Client: The target is a DNA primase/polymerase bifunctional N-terminal domain-containing protein from Nocardia.

Target sequence: MFESCHTPNEVADVYRRKFGLPVELFDRRAFIATGDTVGAVLMPPPLGLRVKKAFSDEVSVPIIRHFPRGGHWIFLASRRGRVRNRAITALMRHDGTVLSPRTRVWLPMTDAGIEWTWFSPPHPGAVLPTLPLVMHTALAVIDQDEMSSSPALKR

Starting minibinder: MKNFTDEEYEEKFDRFLKQLREVRALRKKAEEKKEKDGISEEEREEYKRMLKNGYKKLFDILKNN

Backbone model:
């Protein structure tokens, strides 16, 4: 992503021009302030992995992870559409959340990073999945897991 | 990924929520059957098949347009 970058401004410019992400800089670090165009959904890694796998490989689903401790994975999504409170509540019961507006999401600054990296990098020029689409995909995954654990269906 | 109008997204997610309620109701019905009368192997397999189809439809709503 940043092979020809030498400065934080050049990294931010790659994010803006190549990936269409509304990146800002603070203290030489790139971030997205959630709100008008981009939102973020946090998920525990096991849930996040299954949600990512539920999308076609052709869909750009940008996911940031913090390794090795592996805090919550951060899904970037467009703010198009409405997010229903019922979906937010269900996600929170499974240790996920939707970030409040004006939250800073710090982005990876290098391709060689280990601890703060893209688990799933953005695709150049690709449209982000909508926040409701990510949320409802998570709900479907959660509900399917509950079905698989049902005593009536196991034997 | 295709760009949809806000109305098209809302219709899609309304269909999703309806289908989710249907699979949840079916799962609840299977649990109630087991608790009340017990559930045979044939009945368990039929519920599994119906639920598998229900979840496939649920994910298809999210993937298609």
């Amino acid at each position: 992503m940043f092979e020809s970058c030498h400065t934080p401004n050049e990294v931010a410019d790659v994010y803006r021009r190549k990936f269409g992400l509304p990146v800002e800089l603070f203290d030489r670090r790139a971030f997205i302030a959630t709100g008008d165009t981009v939102g973020a959904v946090l998920m525990p890694p096991p849930l996040g992995l299954r949600v990512k796998k539920a999308f076609s490989d052709e869909v750009s689903v940008p996911i940031i992870r913090h390794f090795p401790r592996g805090g919550h994975w951060i899904f970037l999504a467009s703010r198009r559409g409405r997010v229903r409170n019922r979906a937010i509540t269900a996600l929170m019961r499974h240790d996920g959340t939707v970030l409040s507006p004006r939250t800073r999401v710090w982005l990876p600054m290098t391709d060689a990073g280990i601890e703060w990296t893209w688990f799933s990098p953005p695709h150049p020029g690709a449209v982000l999945p909508t926040l409701p689409l990510v949320m409802h995909t998570a709900l479907a995954v959660i509900d399917q897991d509950e079905m698989s654990s049902s005593p009536a269906l196991k034997r | 990924m295709k760009n949809f109008t806000d109305e098209e997204y809302e219709e899609k997610f309304d269909r999703f929520l309806k289908q989710l309620r249907e699979v949840r109701a079916l799962r609840k019905k299977a649990e109630e059957k087991k608790e009340k009368d017990g559930i045979s192997e044939e009945e368990r397999e039929e519920y599994k098949r119906m639920l598998k189809n229900g979840y496939k439809k649920l994910f298809d709503i999210l993937k298609n347009n």

Consultant: Every structure and binding effect here is a computer prediction, not a measurement.

Client: The first design makes Leu17Asp in the binder's first helix, where the leucine only grazes the target's Arg84. What happens?

Consultant: Predicted affinity rises sharply. Asp17 forms salt bridges with the target's Arg84 and Arg86. Nearby, binder Glu10 gains a salt bridge to target Arg82, and binder Glu10 and Phe13 gain backbone hydrogen bonds with Arg84. A carboxylate probably suits this cluster of positive charges much better than a hydrocarbon does. This design becomes the reference, on which further mutations are built and against which they are judged.

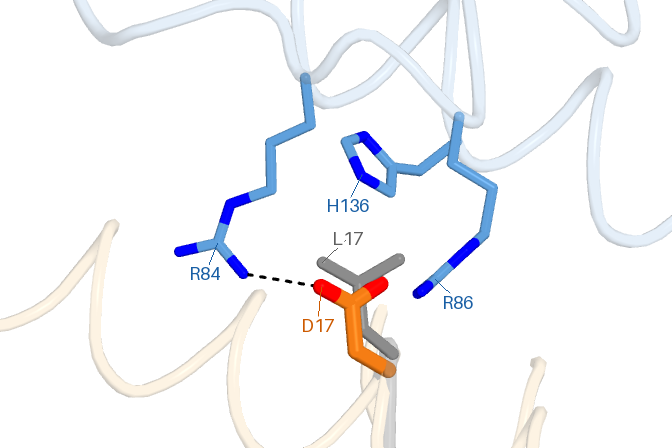
Leu17Asp beside target Arg84, Arg86 and His136, with the old side chain gray, the new one orange and the target's residues blue. These views use one predicted model apiece and draw its polar contacts as dashes; only those that persist from model to model count as bonds in the text.

Client: What about Phe13Asp, one turn earlier? The ring rests against the target's Arg84, Pro132 and His136.

Consultant: That brings a large fall in predicted affinity. Asp13 keeps only the His136 contact, and binder Glu10 loses its salt bridge and hydrogen bond to Arg84. The ring likely fills a space that a short, charged side chain cannot, even with an arginine close by. Phe13 stays.

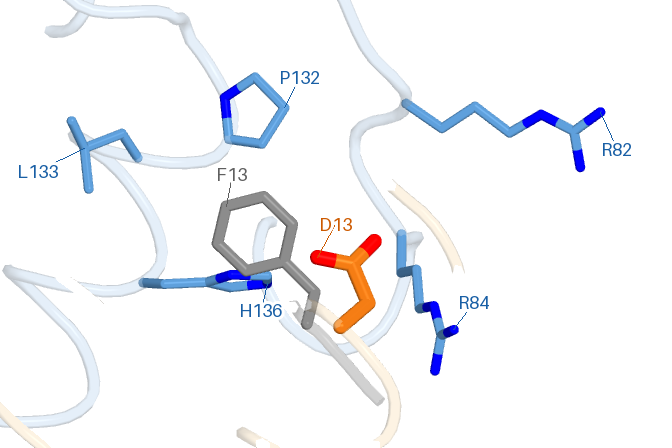
Phe13Asp among target Arg82, Arg84, Pro132, Leu133 and His136.

Client: In the binder's second helix, Leu58 sits against the target's Ala140. How does Leu58Phe fare?

Consultant: Predicted affinity falls steeply, so Leu58 is kept. The binder can no longer be placed reliably on the target, which leaves no new contacts to interpret. One possibility is that the space over Ala140 is too tight for a rigid ring.

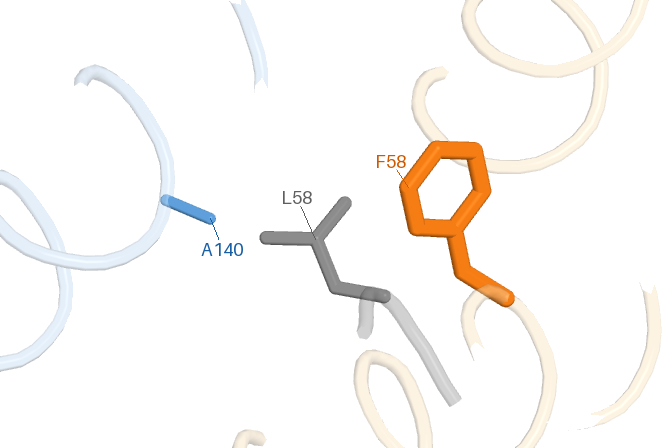
Leu58Phe near target Ala140, with the variant laid onto the reference's pose.

Client: Binder Leu20 lies against the target's Leu139 and Asp143. What does Leu20Val do?

Consultant: Predicted affinity falls, and the mutation is dropped. Val20 makes no lasting contact with the target. Valine is also hydrophobic, but it is a carbon shorter and probably cannot span the gap.

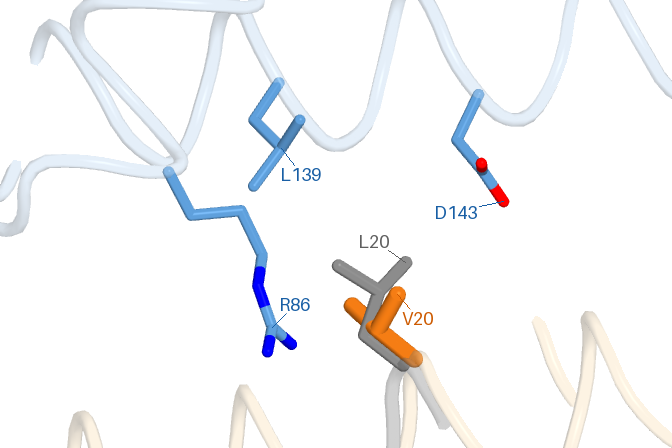
Leu20Val facing target Arg86, Leu139 and Asp143.

Client: And Tyr47Phe, in the second helix? The tyrosine just brushes the target's Leu153.

Consultant: Predicted affinity is essentially unchanged. Phe47 brushes Leu153 just as lightly, suggesting that the hydroxyl adds little at the interface. The reference keeps Tyr47.

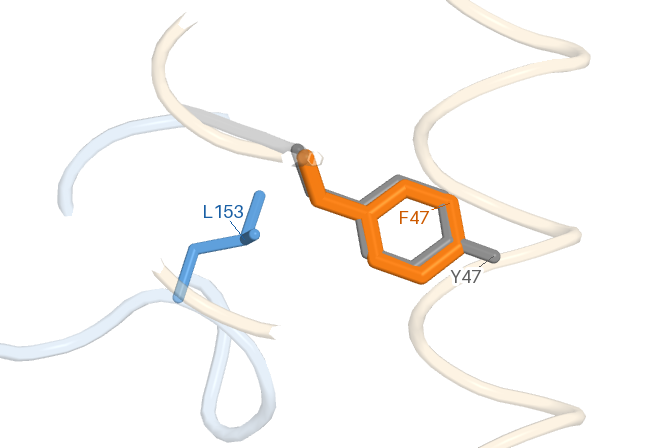
Tyr47Phe next to target Leu153.

Client: Back at binder position 20, where leucine meets the target's Leu139 and Asp143, what comes of Leu20His?

Consultant: A fall in predicted affinity. His20 keeps both contacts and adds hydrogen bonds to the target's Arg86 and Asp143, so its own contacts don't explain the result. Elsewhere there are gains and losses, including a lost hydrogen bond from binder Glu31 to target Ala152. Perhaps the new bonds fail to repay the cost of stripping water from a polar ring. Taken with valine, this suggests the position needs both reach and hydrophobicity, and Leu20 stays.

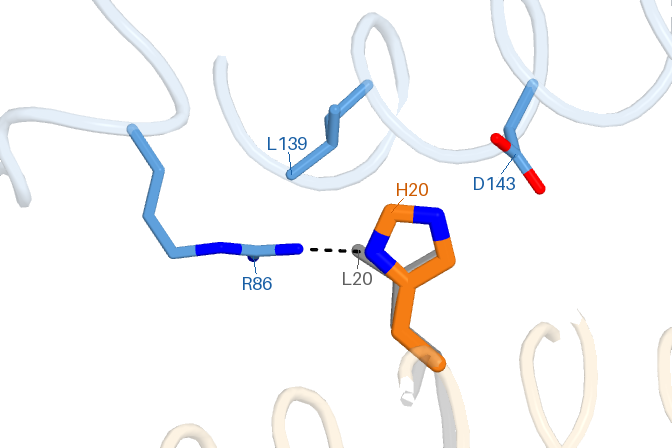
Leu20His with target Arg86, Leu139 and Asp143.

Client: Tyr9Asn replaces a first-helix ring that leans on the target's Thr130. How does it compare?

Consultant: Predicted affinity holds about level. Asn9 has no persistent partner on the target, so the Thr130 contact appears to be worth little. The mutation is not carried forward.

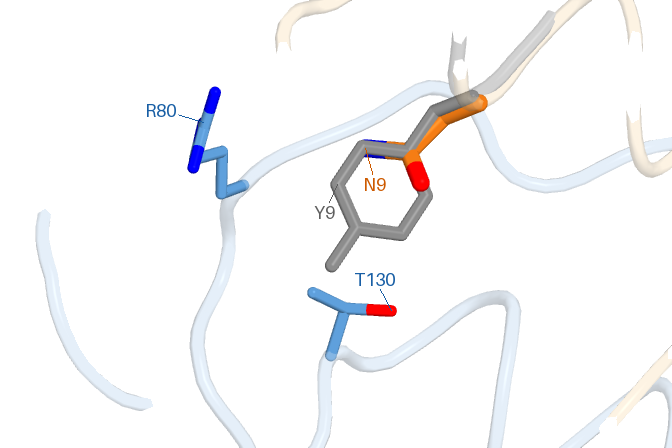
Tyr9Asn near target Arg80 and Thr130.

Client: The next design combines Lys12Asn, Glu31Gln, Glu41Asp and Leu62Val. Lys12 and Glu41 skim the target's Leu133 and Arg155, respectively. Glu31 hydrogen-bonds to target Ser150 and the Ala152 backbone, and Leu62 nestles against target Leu133, His136 and Thr137.

Consultant: Predicted affinity falls a long way, and none of these is kept. Gln31 still touches Ala152 but loses both hydrogen bonds, while Val62 no longer reaches His136. Asn12 has no stable contact, and Asp41 still skims Arg155. Binder Glu10 and Phe13 also lose their backbone hydrogen bonds with target Arg84. The changes at 31 and 62 are plausible causes, but the design cannot separate them from the others.

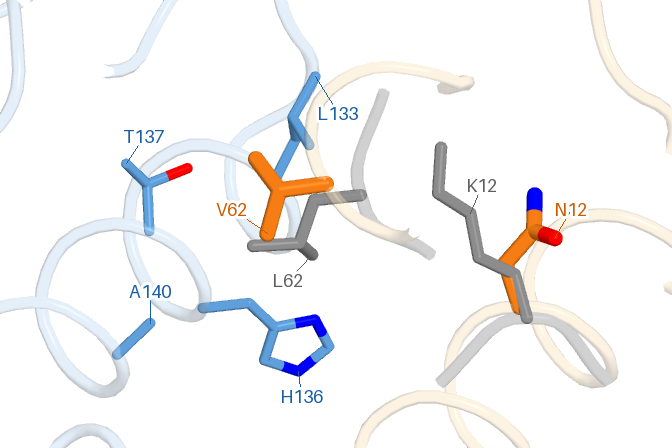
Leu62Val and Lys12Asn around target Leu133, His136, Thr137 and Ala140.

Client: What about Asn3Gln, Lys12Leu, Ala30Phe and Arg44Ile together? Arg44 lies along the target's Leu153 and Arg155. The others make only glancing contact with the target: Asn3 at Arg80, Lys12 at Leu133, and Ala30 at Ala152 and Leu153.

Consultant: The set causes a large fall in predicted affinity and is discarded. Phe30 settles onto Ala152 and Leu153, but Ile44 and Leu12 hold no contact, and Gln3 remains peripheral. Binder Arg27 loses its salt bridge to target Glu146, and binder Glu31 its hydrogen bond to Ala152. The new ring may disturb its neighbours, or Arg44 may be missed, though neither change is tested alone.

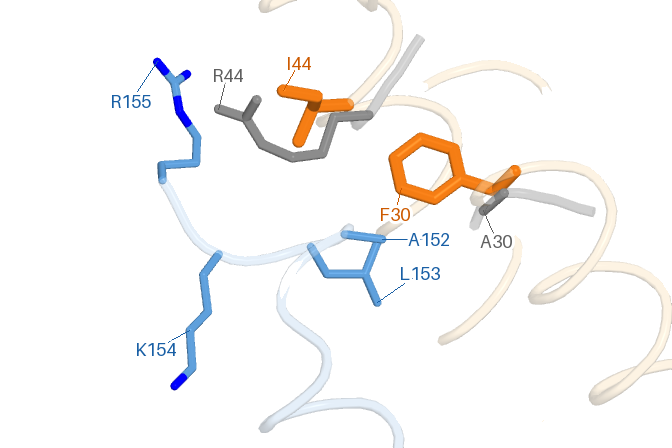
Arg44Ile and Ala30Phe along target Ala152, Leu153, Lys154 and Arg155.

Client: Asp14, in the binder's first helix, forms a salt bridge with the target's Arg84. What follows from Asp14Tyr?

Consultant: Predicted affinity falls. Tyr14 finds no regular partner, and binder Glu10 and Phe13 lose their backbone hydrogen bonds with Arg84. The aspartate probably helps hold that arginine where several binder residues can engage it, and it stays.

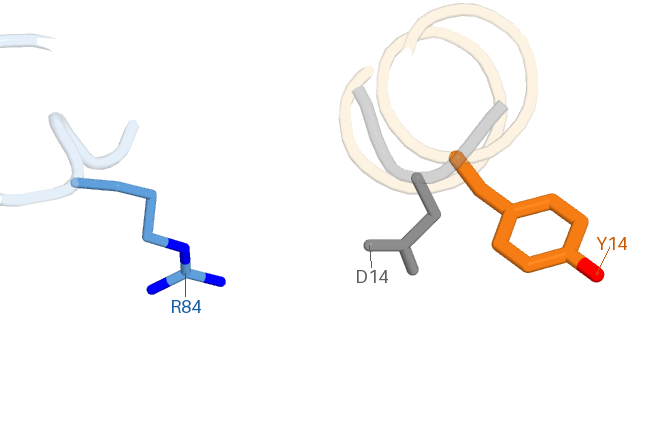
Asp14Tyr beside target Arg84.

Client: At the start of that helix, Asp6 pairs with the target's Arg80. How does Asp6Glu do?

Consultant: There is little change in predicted affinity. Glu6 does not maintain the salt bridge, while binder Asn3 picks up a hydrogen bond to Arg80. Either that compensates, or this outlying charge pair matters little. The reference retains Asp6.

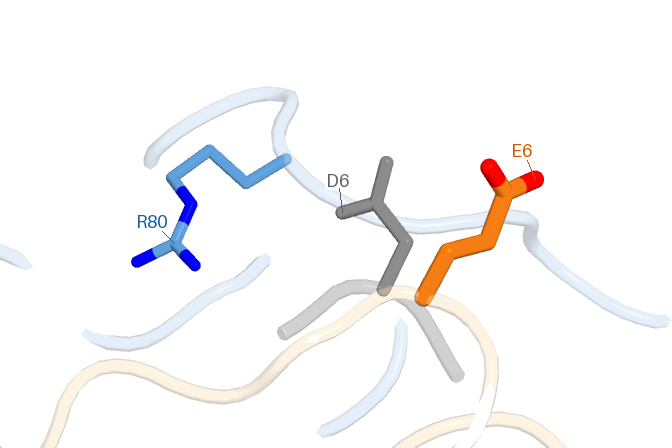
Asp6Glu beside target Arg80.

Client: Further along the helix, Arg21 has no consistent contact with the target. What is the effect of Arg21Asp?

Consultant: Predicted affinity rises, making this the new reference. Asp21 forms a salt bridge with the target's Arg86, which also gains a backbone hydrogen bond with binder Asp17 and contact with binder Leu20. Reversing the charge likely turns a repulsive neighbour of Arg86 into an attractive one.

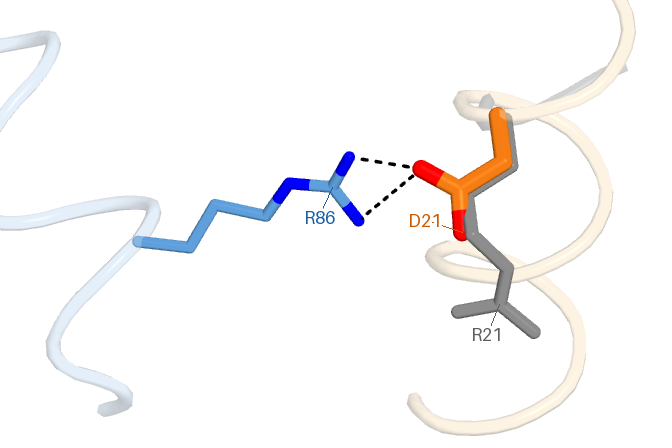
Arg21Asp facing target Arg86.

Client: Now take Asp21Glu, Ala30Ile, Arg44Leu and Lys63Phe. Asp21 has that salt bridge, and Arg44 rests on the target's Leu153 and Arg155. Ala30 grazes target Ala152 and Leu153, and Lys63 grazes target Ala54.

Consultant: Predicted affinity stays roughly where it is, and so does the reference. Glu21 preserves the bridge to Arg86, Leu44 keeps the Leu153 contact, and Ile30 hardly reaches the target. Phe63 lies against the target's Ala54, Phe55, Leu133 and Thr137. Binder Glu41 gains a salt bridge to target Arg155, while binder Arg27 loses one to target Glu146. Gains and losses may cancel, but the individual effects are unknown.

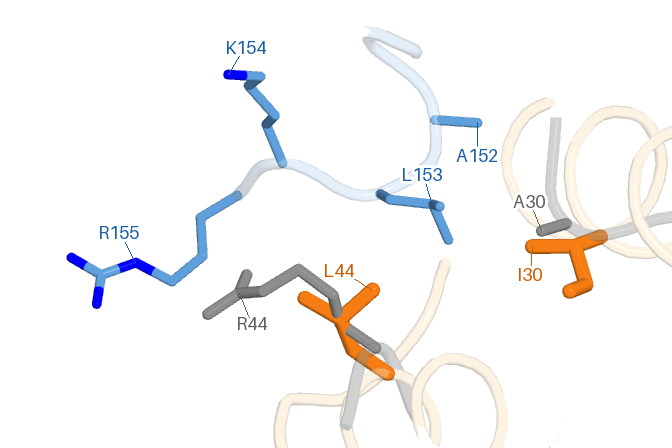
Arg44Leu and Ala30Ile along target Ala152, Leu153, Lys154 and Arg155.

Client: Binder Arg24 forms a salt bridge with the target's Asp143 but sits near the target's positive Arg86. What happens with Arg24Gln?

Consultant: Predicted affinity barely moves. Gln24 hydrogen-bonds to both residues, and binder Phe13 loses its backbone hydrogen bond with target Arg84. Giving up a salt bridge while relieving a repulsion looks like an even trade. Arg24 remains.

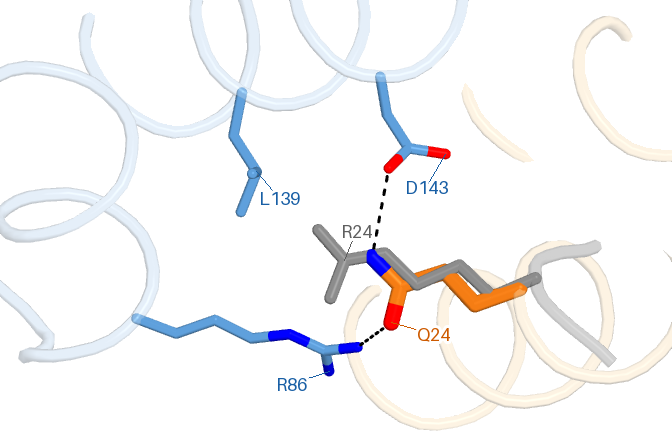
Arg24Gln near target Arg86, Leu139 and Asp143.

Client: Another design carries Phe4Leu, Tyr9Met, Phe16Tyr and Ile39Leu. In the binder's loops, Phe4 has a backbone hydrogen bond with target Arg80, and Ile39 brushes target Ala152. In the first helix, Tyr9 touches and hydrogen-bonds to target Thr130, and Phe16 covers target His136, Leu139 and Ala140.

Consultant: With these, predicted affinity rises, and all four enter the reference. Tyr16 keeps the ring's contacts and adds hydrogen bonds to the backbone of His136 and Ala140. Met9 moves onto the target's Arg80 and Gly81, while Leu4 and Leu39 behave like their predecessors. A hydroxyl that adds bonds without sacrificing packing is an appealing explanation, but no single mutation can be credited.

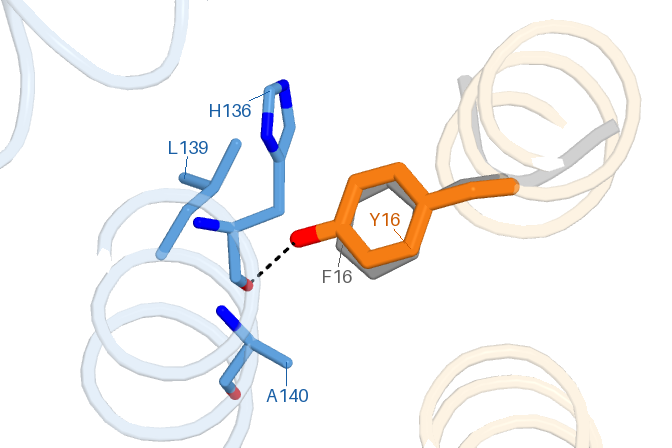
Phe16Tyr against target His136, Leu139 and Ala140.

Client: What about Leu62Arg? That second-helix leucine contacts the target's Leu133, His136 and Thr137.

Consultant: Predicted affinity falls heavily, and Leu62 stays. No trustworthy bound arrangement emerges, so the arginine's contacts are unknown. A long, charged side chain is probably hard to accommodate where leucine fits closely against the target's helix.

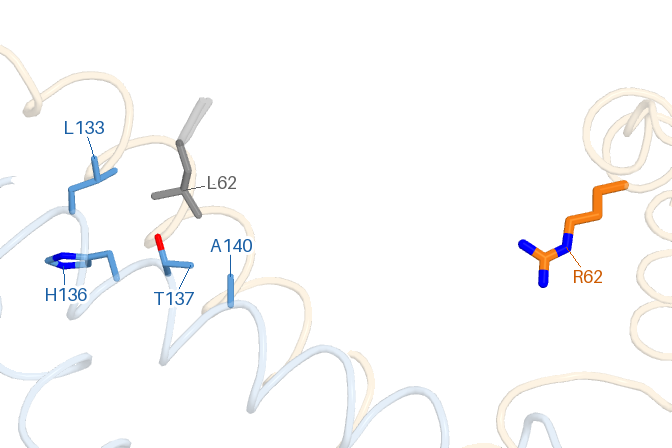
Leu62Arg near target Leu133, His136, Thr137 and Ala140, with the variant laid onto the reference's pose.

Client: Which design is best overall?

Consultant: The one carrying Phe4Leu, Tyr9Met, Phe16Tyr, Leu17Asp, Arg21Asp and Ile39Leu. Its predicted affinity is far above the starting design's, and its interface is modelled with confidence.

Its sequence: MKNLTDEEMEEKFDRYDKQLDEVRALRKKAEEKKEKDGLSEEEREEYKRMLKNGYKKLFDILKNN

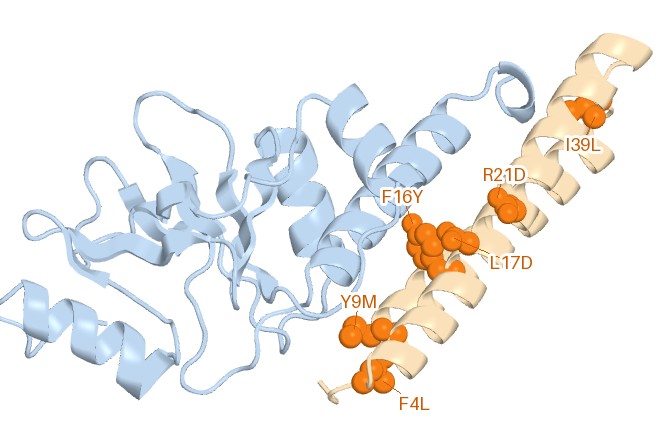
The whole final complex, with the target pale blue, the binder pale orange and the side chains that differ from the start as orange spheres.

Client: So what does this target want from a binder?

Consultant: The predictions favor acidic side chains facing the target's Arg84 and Arg86: binder Asp14, Asp17 and Asp21, with Glu10 alongside. Against the target's helix from Pro132 to Asp143, they favor hydrophobic side chains of matching size, namely the binder's Phe13 and leucines at 20, 58 and 62. Position 16 carries a ring there too, with tyrosine favored as part of a group of mutations.

Binder Arg27, Tyr55 and Phe59 also engage the target around Asp143, and Glu31, Lys34, Lys48 and Leu51 hold its C-terminal stretch, though none is tested alone. Binder positions 6, 9, 24 and 47 appear more tolerant.

The predictions argue against aspartate at 13, tyrosine at 14, a shorter or polar residue at 20, a bulky ring at 58 and a positive charge at 62. Extra contacts alone do not ensure higher predicted affinity, so match each side chain's charge and size to the surface it faces.